The starting design is an 88-residue minibinder that rests a helix and part of its β-sheet against a bacterial protein of the C_GCAxxG_C_C family.

Target sequence: MKKIAKEFHQQRRGNCAQSVAYAWGQKFPGGRGVEDVFAGCGAGRAPGGLCGALHASCTLAGTAAEQSIKQSFAEKTGGHLTCKEIRAAKRVPCADCVEIAAELLENHARRS

Starting binder sequence: QNFKRKAKRMMEIELIAPKGARIRVILFDIKGKGKFDAAEVRFNKDPIIPLSSKREIVMALITVMYVAEWLKKTYGDKVKLTIRELKQ

Folding the sequences together gives this model.
Amino acid sequence: MKKIAKEFHQQRRGNCAQSVAYAWGQKFPGGRGVEDVFAGCGAGRAPGGLCGALHASCTLAGTAAEQSIKQSFAEKTGGHLTCKEIRAAKRVPCADCVEIAAELLENHARRS
Amino acid sequence: QNFKRKAKRMMEIELIAPKGARIRVILFDIKGKGKFDAAEVRFNKDPIIPLSSKREIVMALITVMYVAEWLKKTYGDKVKLTIRELKQ
């Protein structure tokens, strides 16, 4: 999933949330096309200002996994969850955030 | 791709939300054993995706359930969810 999501985003085919959701649909056929419902979740527009990639990962993993995914994501971004914080810190590029979030979602799906 | 023509029973789950979000799943009992063994799913205006394996159908329902949960939390009463049996 992480390579697919990163490549989709680097090709400018959609926002960071759509990139994670697209990769989900490529690996889990019942979800193919789900990225379209995330069109408004890029650039800090996700609920709570969350990173769009993180938001998509949490949504698709479900409520029970949300806090675990957020914790792991923060560990890899220097303690940050929101698009504003990550951009201000300038430590992790958006494409890497997409890759991180997609990997966390895939790891959760494999446990299930 | 003729699940609708072959099915003994059909159930539609449709979710409509603000900003043009629309999810439609149709579940089919093709074999007539009283359980759904095929499905079609469509997100927004994308092509319809036919599903015929149990794993695919379950993953589609889980995906739709989680997206629906998010949309309900975000838009509340502006999300319309309908579940209805379809007639042939």

All structures and binding outcomes here are computed, not measured. From the binder's sheet, Phe43, Ile49 and Leu51 cover a glycine-rich stretch of the target running from Pro29 to Val34. Along the binder's helix, Met59 lies against target Trp24 and Phe28, Tyr66 covers target Leu60 to Gly62, and Trp70 reaches target Val37, Phe38, Cys41, His55 and Thr59. A binder loop places Asp46 near target Asp36.

In round 1, W70S makes the predicted interaction stronger than that of the starting design. Serine gives up the broad packing of tryptophan and keeps only target Thr59, to which it hydrogen-bonds. Elsewhere, binder Lys73 gains a salt bridge to target Glu66, and binder Ile23 and Phe43 reach target Val37 and Gly30, respectively. Binder Ala60 leaves that glycine, and binder Thr63 loses its hydrogen bond to target Trp24. The benefit may come from this resettling more than from serine itself. The variant becomes the working design.

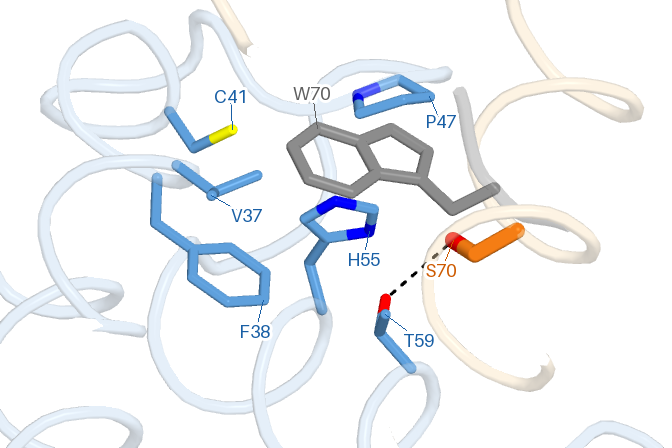
W70S beside target Val37, Phe38, Cys41, Pro47, His55 and Thr59, with the old side chain gray, the new one orange and target residues blue. Dashes in these pictures mark polar contacts in a single prediction; a bond that most other predictions lack is treated as absent in the text.

For N44E+K73T in round 2, the prediction is strongly unfavorable, and the working design stands. Binder Asn44 had hydrogen-bonded from its loop to the backbone of target Asp36, and Lys73 had paired with target Glu66. The variant has no reliable placement. Putting an acid beside an acid and removing a salt bridge are both plausible causes.

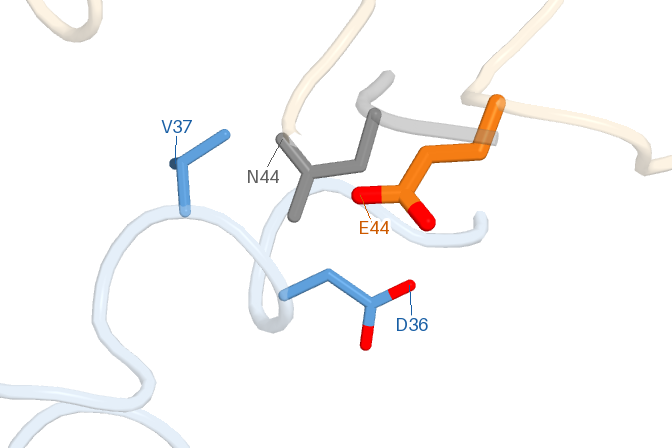
N44E beside target Asp36 and Val37.

Round 3 compares I83T with the working design, and predicted binding is far worse. Binder Ile83, on the fifth strand, has no consistent contact with the target, so the interface does not explain why the variant lacks a dependable pose. The isoleucine may support the binder's own fold, and it stays.

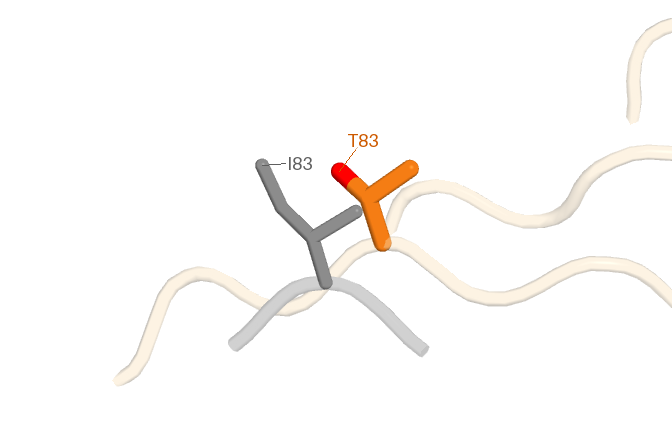
I83T, with no target residue near enough to be drawn.

In round 4, F43S+I49D weakens the predicted interaction and is set aside. On the binder's third strand, Phe43 had spanned target Gly30 to Val34, whereas serine reaches only Gly33. On the fourth, Asp49 keeps the contact with target Arg32 and adds a salt bridge. Among other shifts, binder Asn44 loses its hydrogen bond. The new charge pair apparently cannot replace a flat ring lying along glycine-rich backbone, although the two mutations are not tested separately.

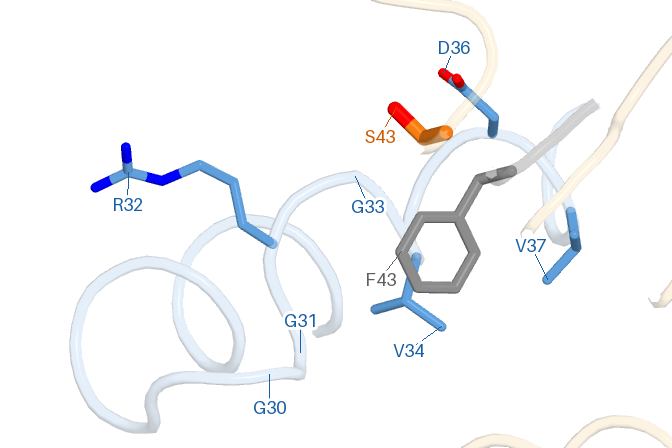
F43S beside target Gly30 to Val34, Asp36 and Val37.

The computed verdict on V41A+S70N in round 5 is strongly unfavorable, and neither mutation is kept. Binder Val41, on the third strand, had only grazed target Gly30, while Ser70 had hydrogen-bonded to target Thr59. No clear binding mode emerges. Alanine may destabilize the strand, or the longer asparagine may fit poorly where serine sat.

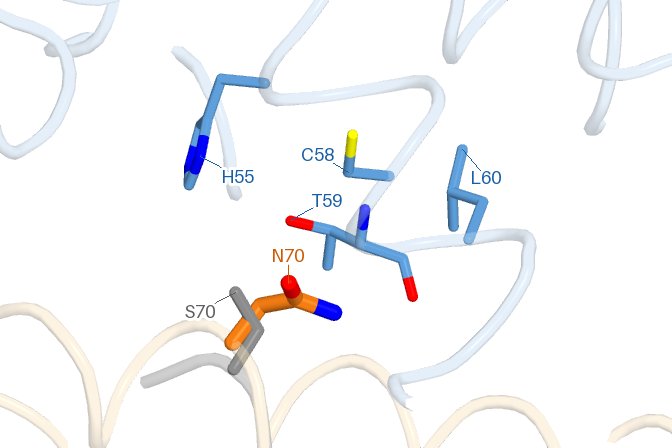
S70N overlaid on the earlier pose, with target His55, Cys58, Thr59 and Leu60.

The A21I variant of round 6 is predicted to bind about as well as the working design. On the binder's second strand, isoleucine turns a glancing contact with target Val37 into real packing. The added hydrophobic contact brings no evident advantage, and alanine is retained.

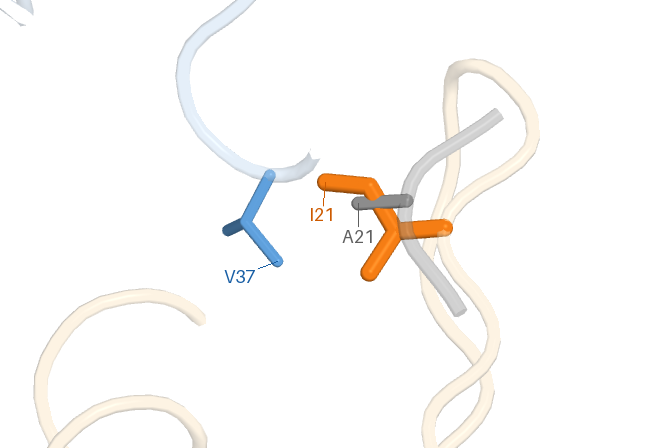
A21I beside target Val37.

In round 7, N44D+Y66I makes the predicted interaction far weaker and is dropped. The variant cannot be placed with confidence. Aspartate at binder position 44 would bring a negative charge to target Asp36, as glutamate would in round 2. The β-branched isoleucine may also suit the helix poorly and fail to cover target Ala61 and Gly62 as tyrosine did.

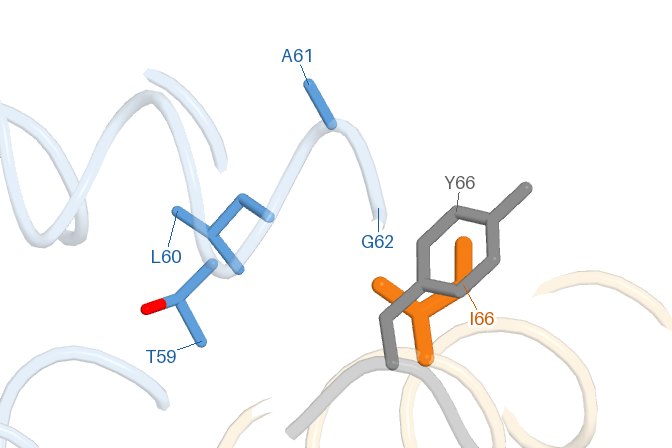
Y66I beside target Thr59, Leu60, Ala61 and Gly62.

For M59D+E69T in round 8, the binding prediction is strongly unfavorable, so the working design is unchanged. On the binder's helix, Met59 had rested on target Phe28, and Glu69 had hydrogen-bonded to target Thr63. The new pose is uncertain, but a carboxylate is a poor partner for an aromatic face, and threonine may be too short to preserve the bond.

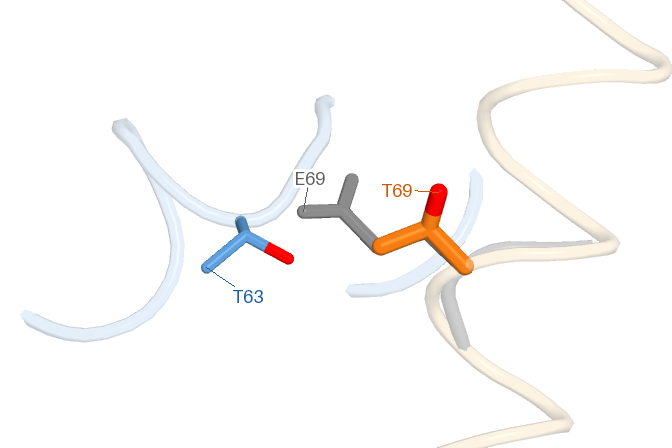
E69T overlaid on the earlier pose, with target Thr63.

Round 9 tests F43R alone, and its computed binding is far worse, with no settled pose. Binder Phe43 had covered target Gly30 to Val34. Arginine would replace that ring with a flexible, positively charged chain near target Arg32, probably adding repulsion to lost packing. Phenylalanine stays.

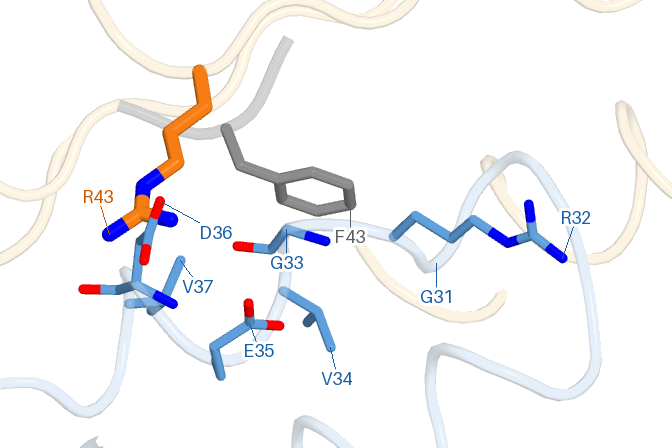
F43R overlaid on the earlier pose, with target Gly31 to Val37.

In round 10, E56I greatly weakens the predicted interaction and is rejected. Glu56, on the binder's helix, had touched target Pro29, and the variant has no trustworthy placement. The contacts offer little explanation, since isoleucine could in principle also lie against proline.

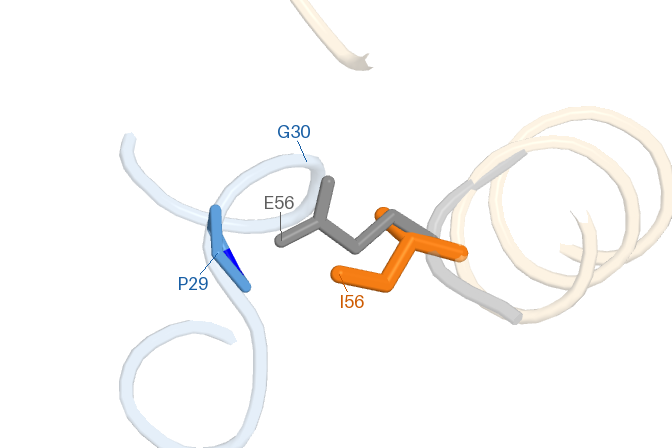
E56I overlaid on the earlier pose, with target Pro29 and Gly30.

The computed verdict on I49V+K73R in round 11 is favorable, and both mutations enter the working design. The smaller valine at binder position 49 meets target Pro29, where isoleucine had met Arg32, and binder Arg73 preserves the salt bridge to target Glu66. Binder Thr63 also gains contact with target Phe28, while Phe43 leaves target Gly30. Both substitutions conserve side-chain character, and either may refine the fit.

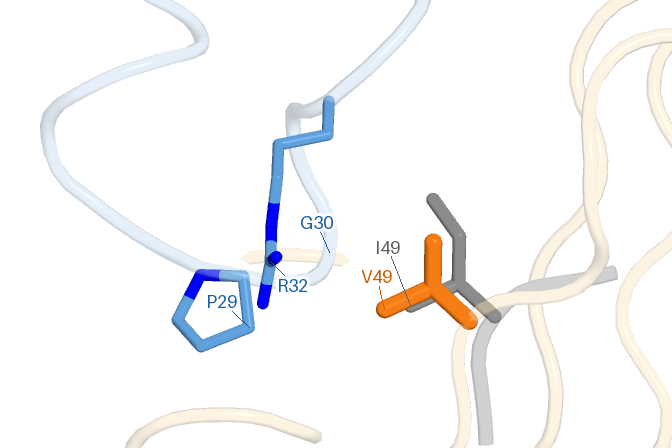
I49V beside target Pro29, Gly30 and Arg32.

The D46K+S70W variant of round 12 is predicted to bind better, and it becomes the working design. Binder Asp46 had sat near the like charge of target Asp36. Lysine instead lies against target Gly33 and Asp36 and forms a salt bridge with Glu35. Binder Trp70 regains its contacts with target Val37, Phe38, Cys41 and His55, and among other adjustments binder Asn44 gains a hydrogen bond to target Asp36. Because serine was preferred in round 1, the charge reversal is an attractive explanation, but its share is not isolated.

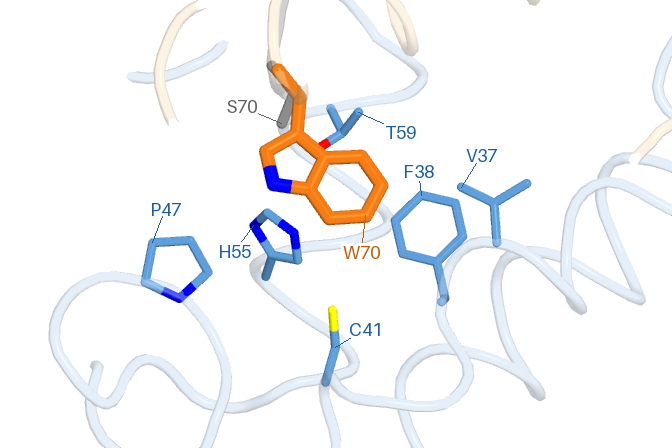
S70W beside target Val37, Phe38, Cys41, Pro47, His55 and Thr59.

In round 13, K46Y+T63F makes the modelled interaction far weaker and is discarded. No convincing pose is found. Tyrosine cannot keep the salt bridge between binder Lys46 and target Glu35. Phenylalanine cannot make the hydrogen bond that binder Thr63 has re-formed with target Trp24, and its bulk may crowd the interface.

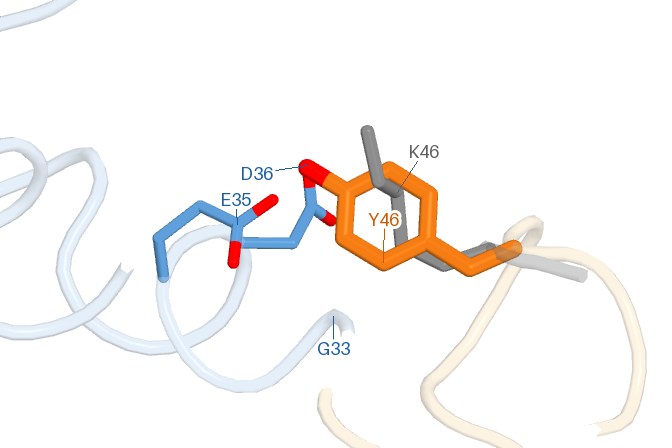
K46Y overlaid on the earlier pose, with target Gly33, Glu35 and Asp36.

For F43V+V49A in round 14, the prediction is strongly unfavorable, and the working design stands. Binder Phe43 had covered target Gly31 to Val34 and Val37, but valine reaches only Gly33. Binder Ala49 scarcely meets target Arg32, against which Val49 now rests in the working design, and binder Asn44 loses its hold on target Asp36. Together with rounds 4 and 9, this suggests that position 43 needs a side chain that is broad as well as hydrophobic.

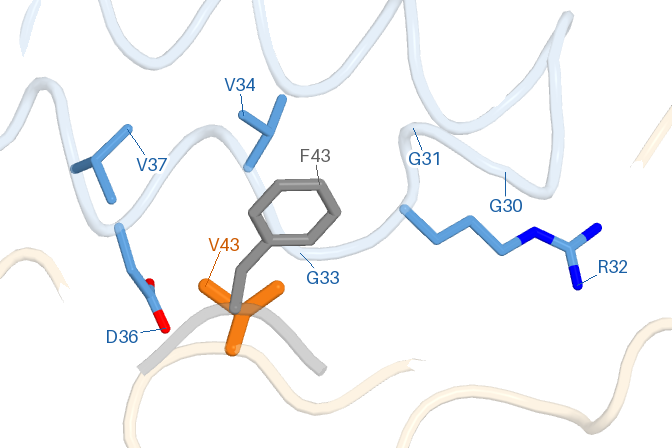
F43V beside target Gly30 to Val34, Asp36 and Val37.

Round 15 compares M59V+Y66N with the working design, and predicted binding is better. Binder Val59 keeps the contact with target Phe28 but gives up Trp24. Binder Asn66 covers less than tyrosine did, retaining target Gly62, but adds a hydrogen bond to the backbone of target Leu60. A small amide may suit this accessible backbone better than a large ring, although the valine could equally contribute. Both mutations are carried forward.

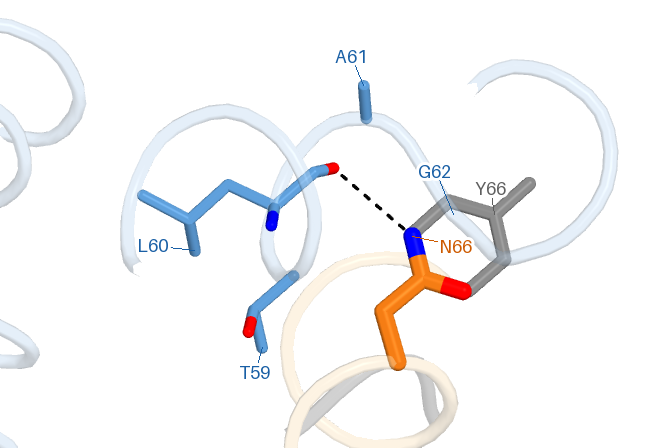
Y66N beside target Thr59, Leu60, Ala61 and Gly62.

In round 16, N66M makes the predicted interaction far weaker, leaving no well-defined pose. Methionine cannot donate the hydrogen bond that binder Asn66 makes to the backbone of target Leu60. This single mutation supports a role for that bond and agrees with the poor showing of the isoleucine-containing variant in round 7. Asparagine is retained.

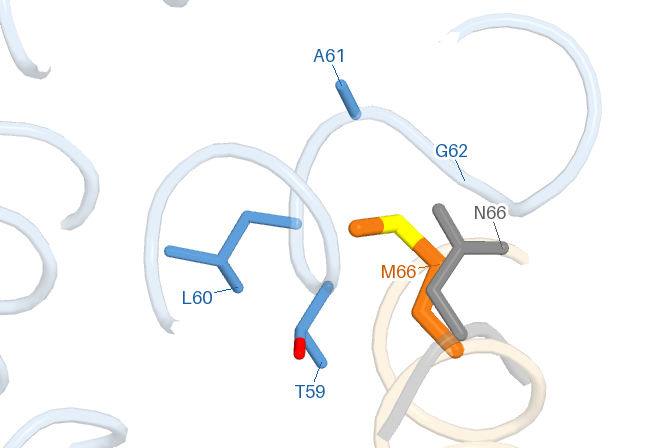
N66M overlaid on the earlier pose, with target Thr59, Leu60, Ala61 and Gly62.

The computed verdict on D37N+W70S in round 17 is strongly unfavorable, and neither mutation is kept. Binder position 37, on the third strand, makes no lasting target contact with either side chain. Ser70 again reaches only target Thr59, and binder Phe43 loses target Val37. New contacts from binder Glu56 to target Pro29 and from Val59 to target Trp24 do not compensate. Since W70S helped in round 1, its effect may depend on the surrounding sequence, though an indirect cost of D37N cannot be excluded.

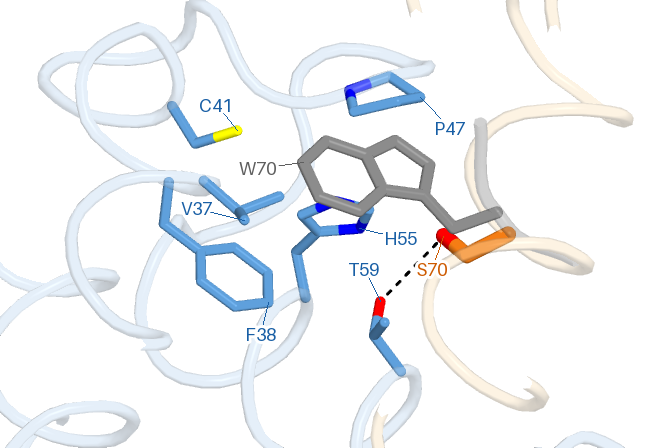
W70S beside target Val37, Phe38, Cys41, Pro47, His55 and Thr59.

The best design overall is that of round 15. It differs from the start by D46K+I49V+M59V+Y66N+K73R and is predicted to bind far better, through a confidently modelled interface.

Final binder sequence: QNFKRKAKRMMEIELIAPKGARIRVILFDIKGKGKFDAAEVRFNKKPIVPLSSKREIVVALITVMNVAEWLKRTYGDKVKLTIRELKQ

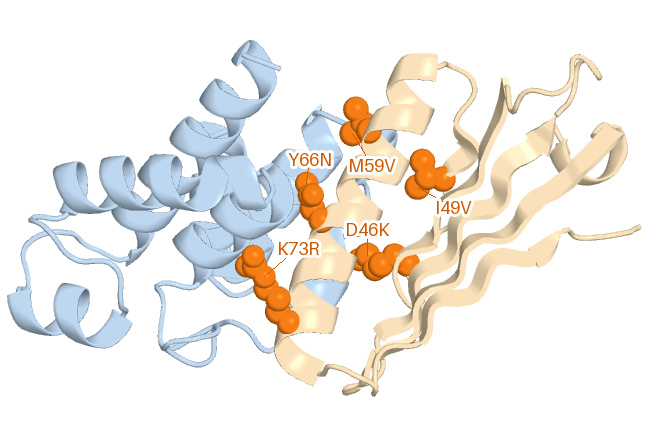
The whole final complex, with the target pale blue, the binder pale orange and the side chains that differ from the start as orange spheres.

The predictions favor a binder that covers the target's Pro29 to Val34 stretch with a hydrophobic sheet, centered on phenylalanine at position 43 and supported by Val41, Val49 and Leu51. In the adjoining binder loop, they favor neutral Asn44 and positive Lys46 opposite the target's acidic Glu35 and Asp36. Along the binder's helix, the preferred pattern is a nonpolar residue at 59 against target Phe28, threonine at 63 bonding to target Trp24, asparagine at 66 bonding to the backbone of target Leu60, and a positive charge at 73 for target Glu66. Tryptophan at binder position 70 fills the patch around target Phe38 and His55 in the best design, although serine was favored in the starting sequence.

The predictions argue most directly against arginine at binder position 43, methionine at 66, isoleucine at 56 and threonine at 83. On the less certain evidence of paired mutations, they also disfavor small side chains at 43, acids at 44, 46 or 59, and a bulky ring at 63.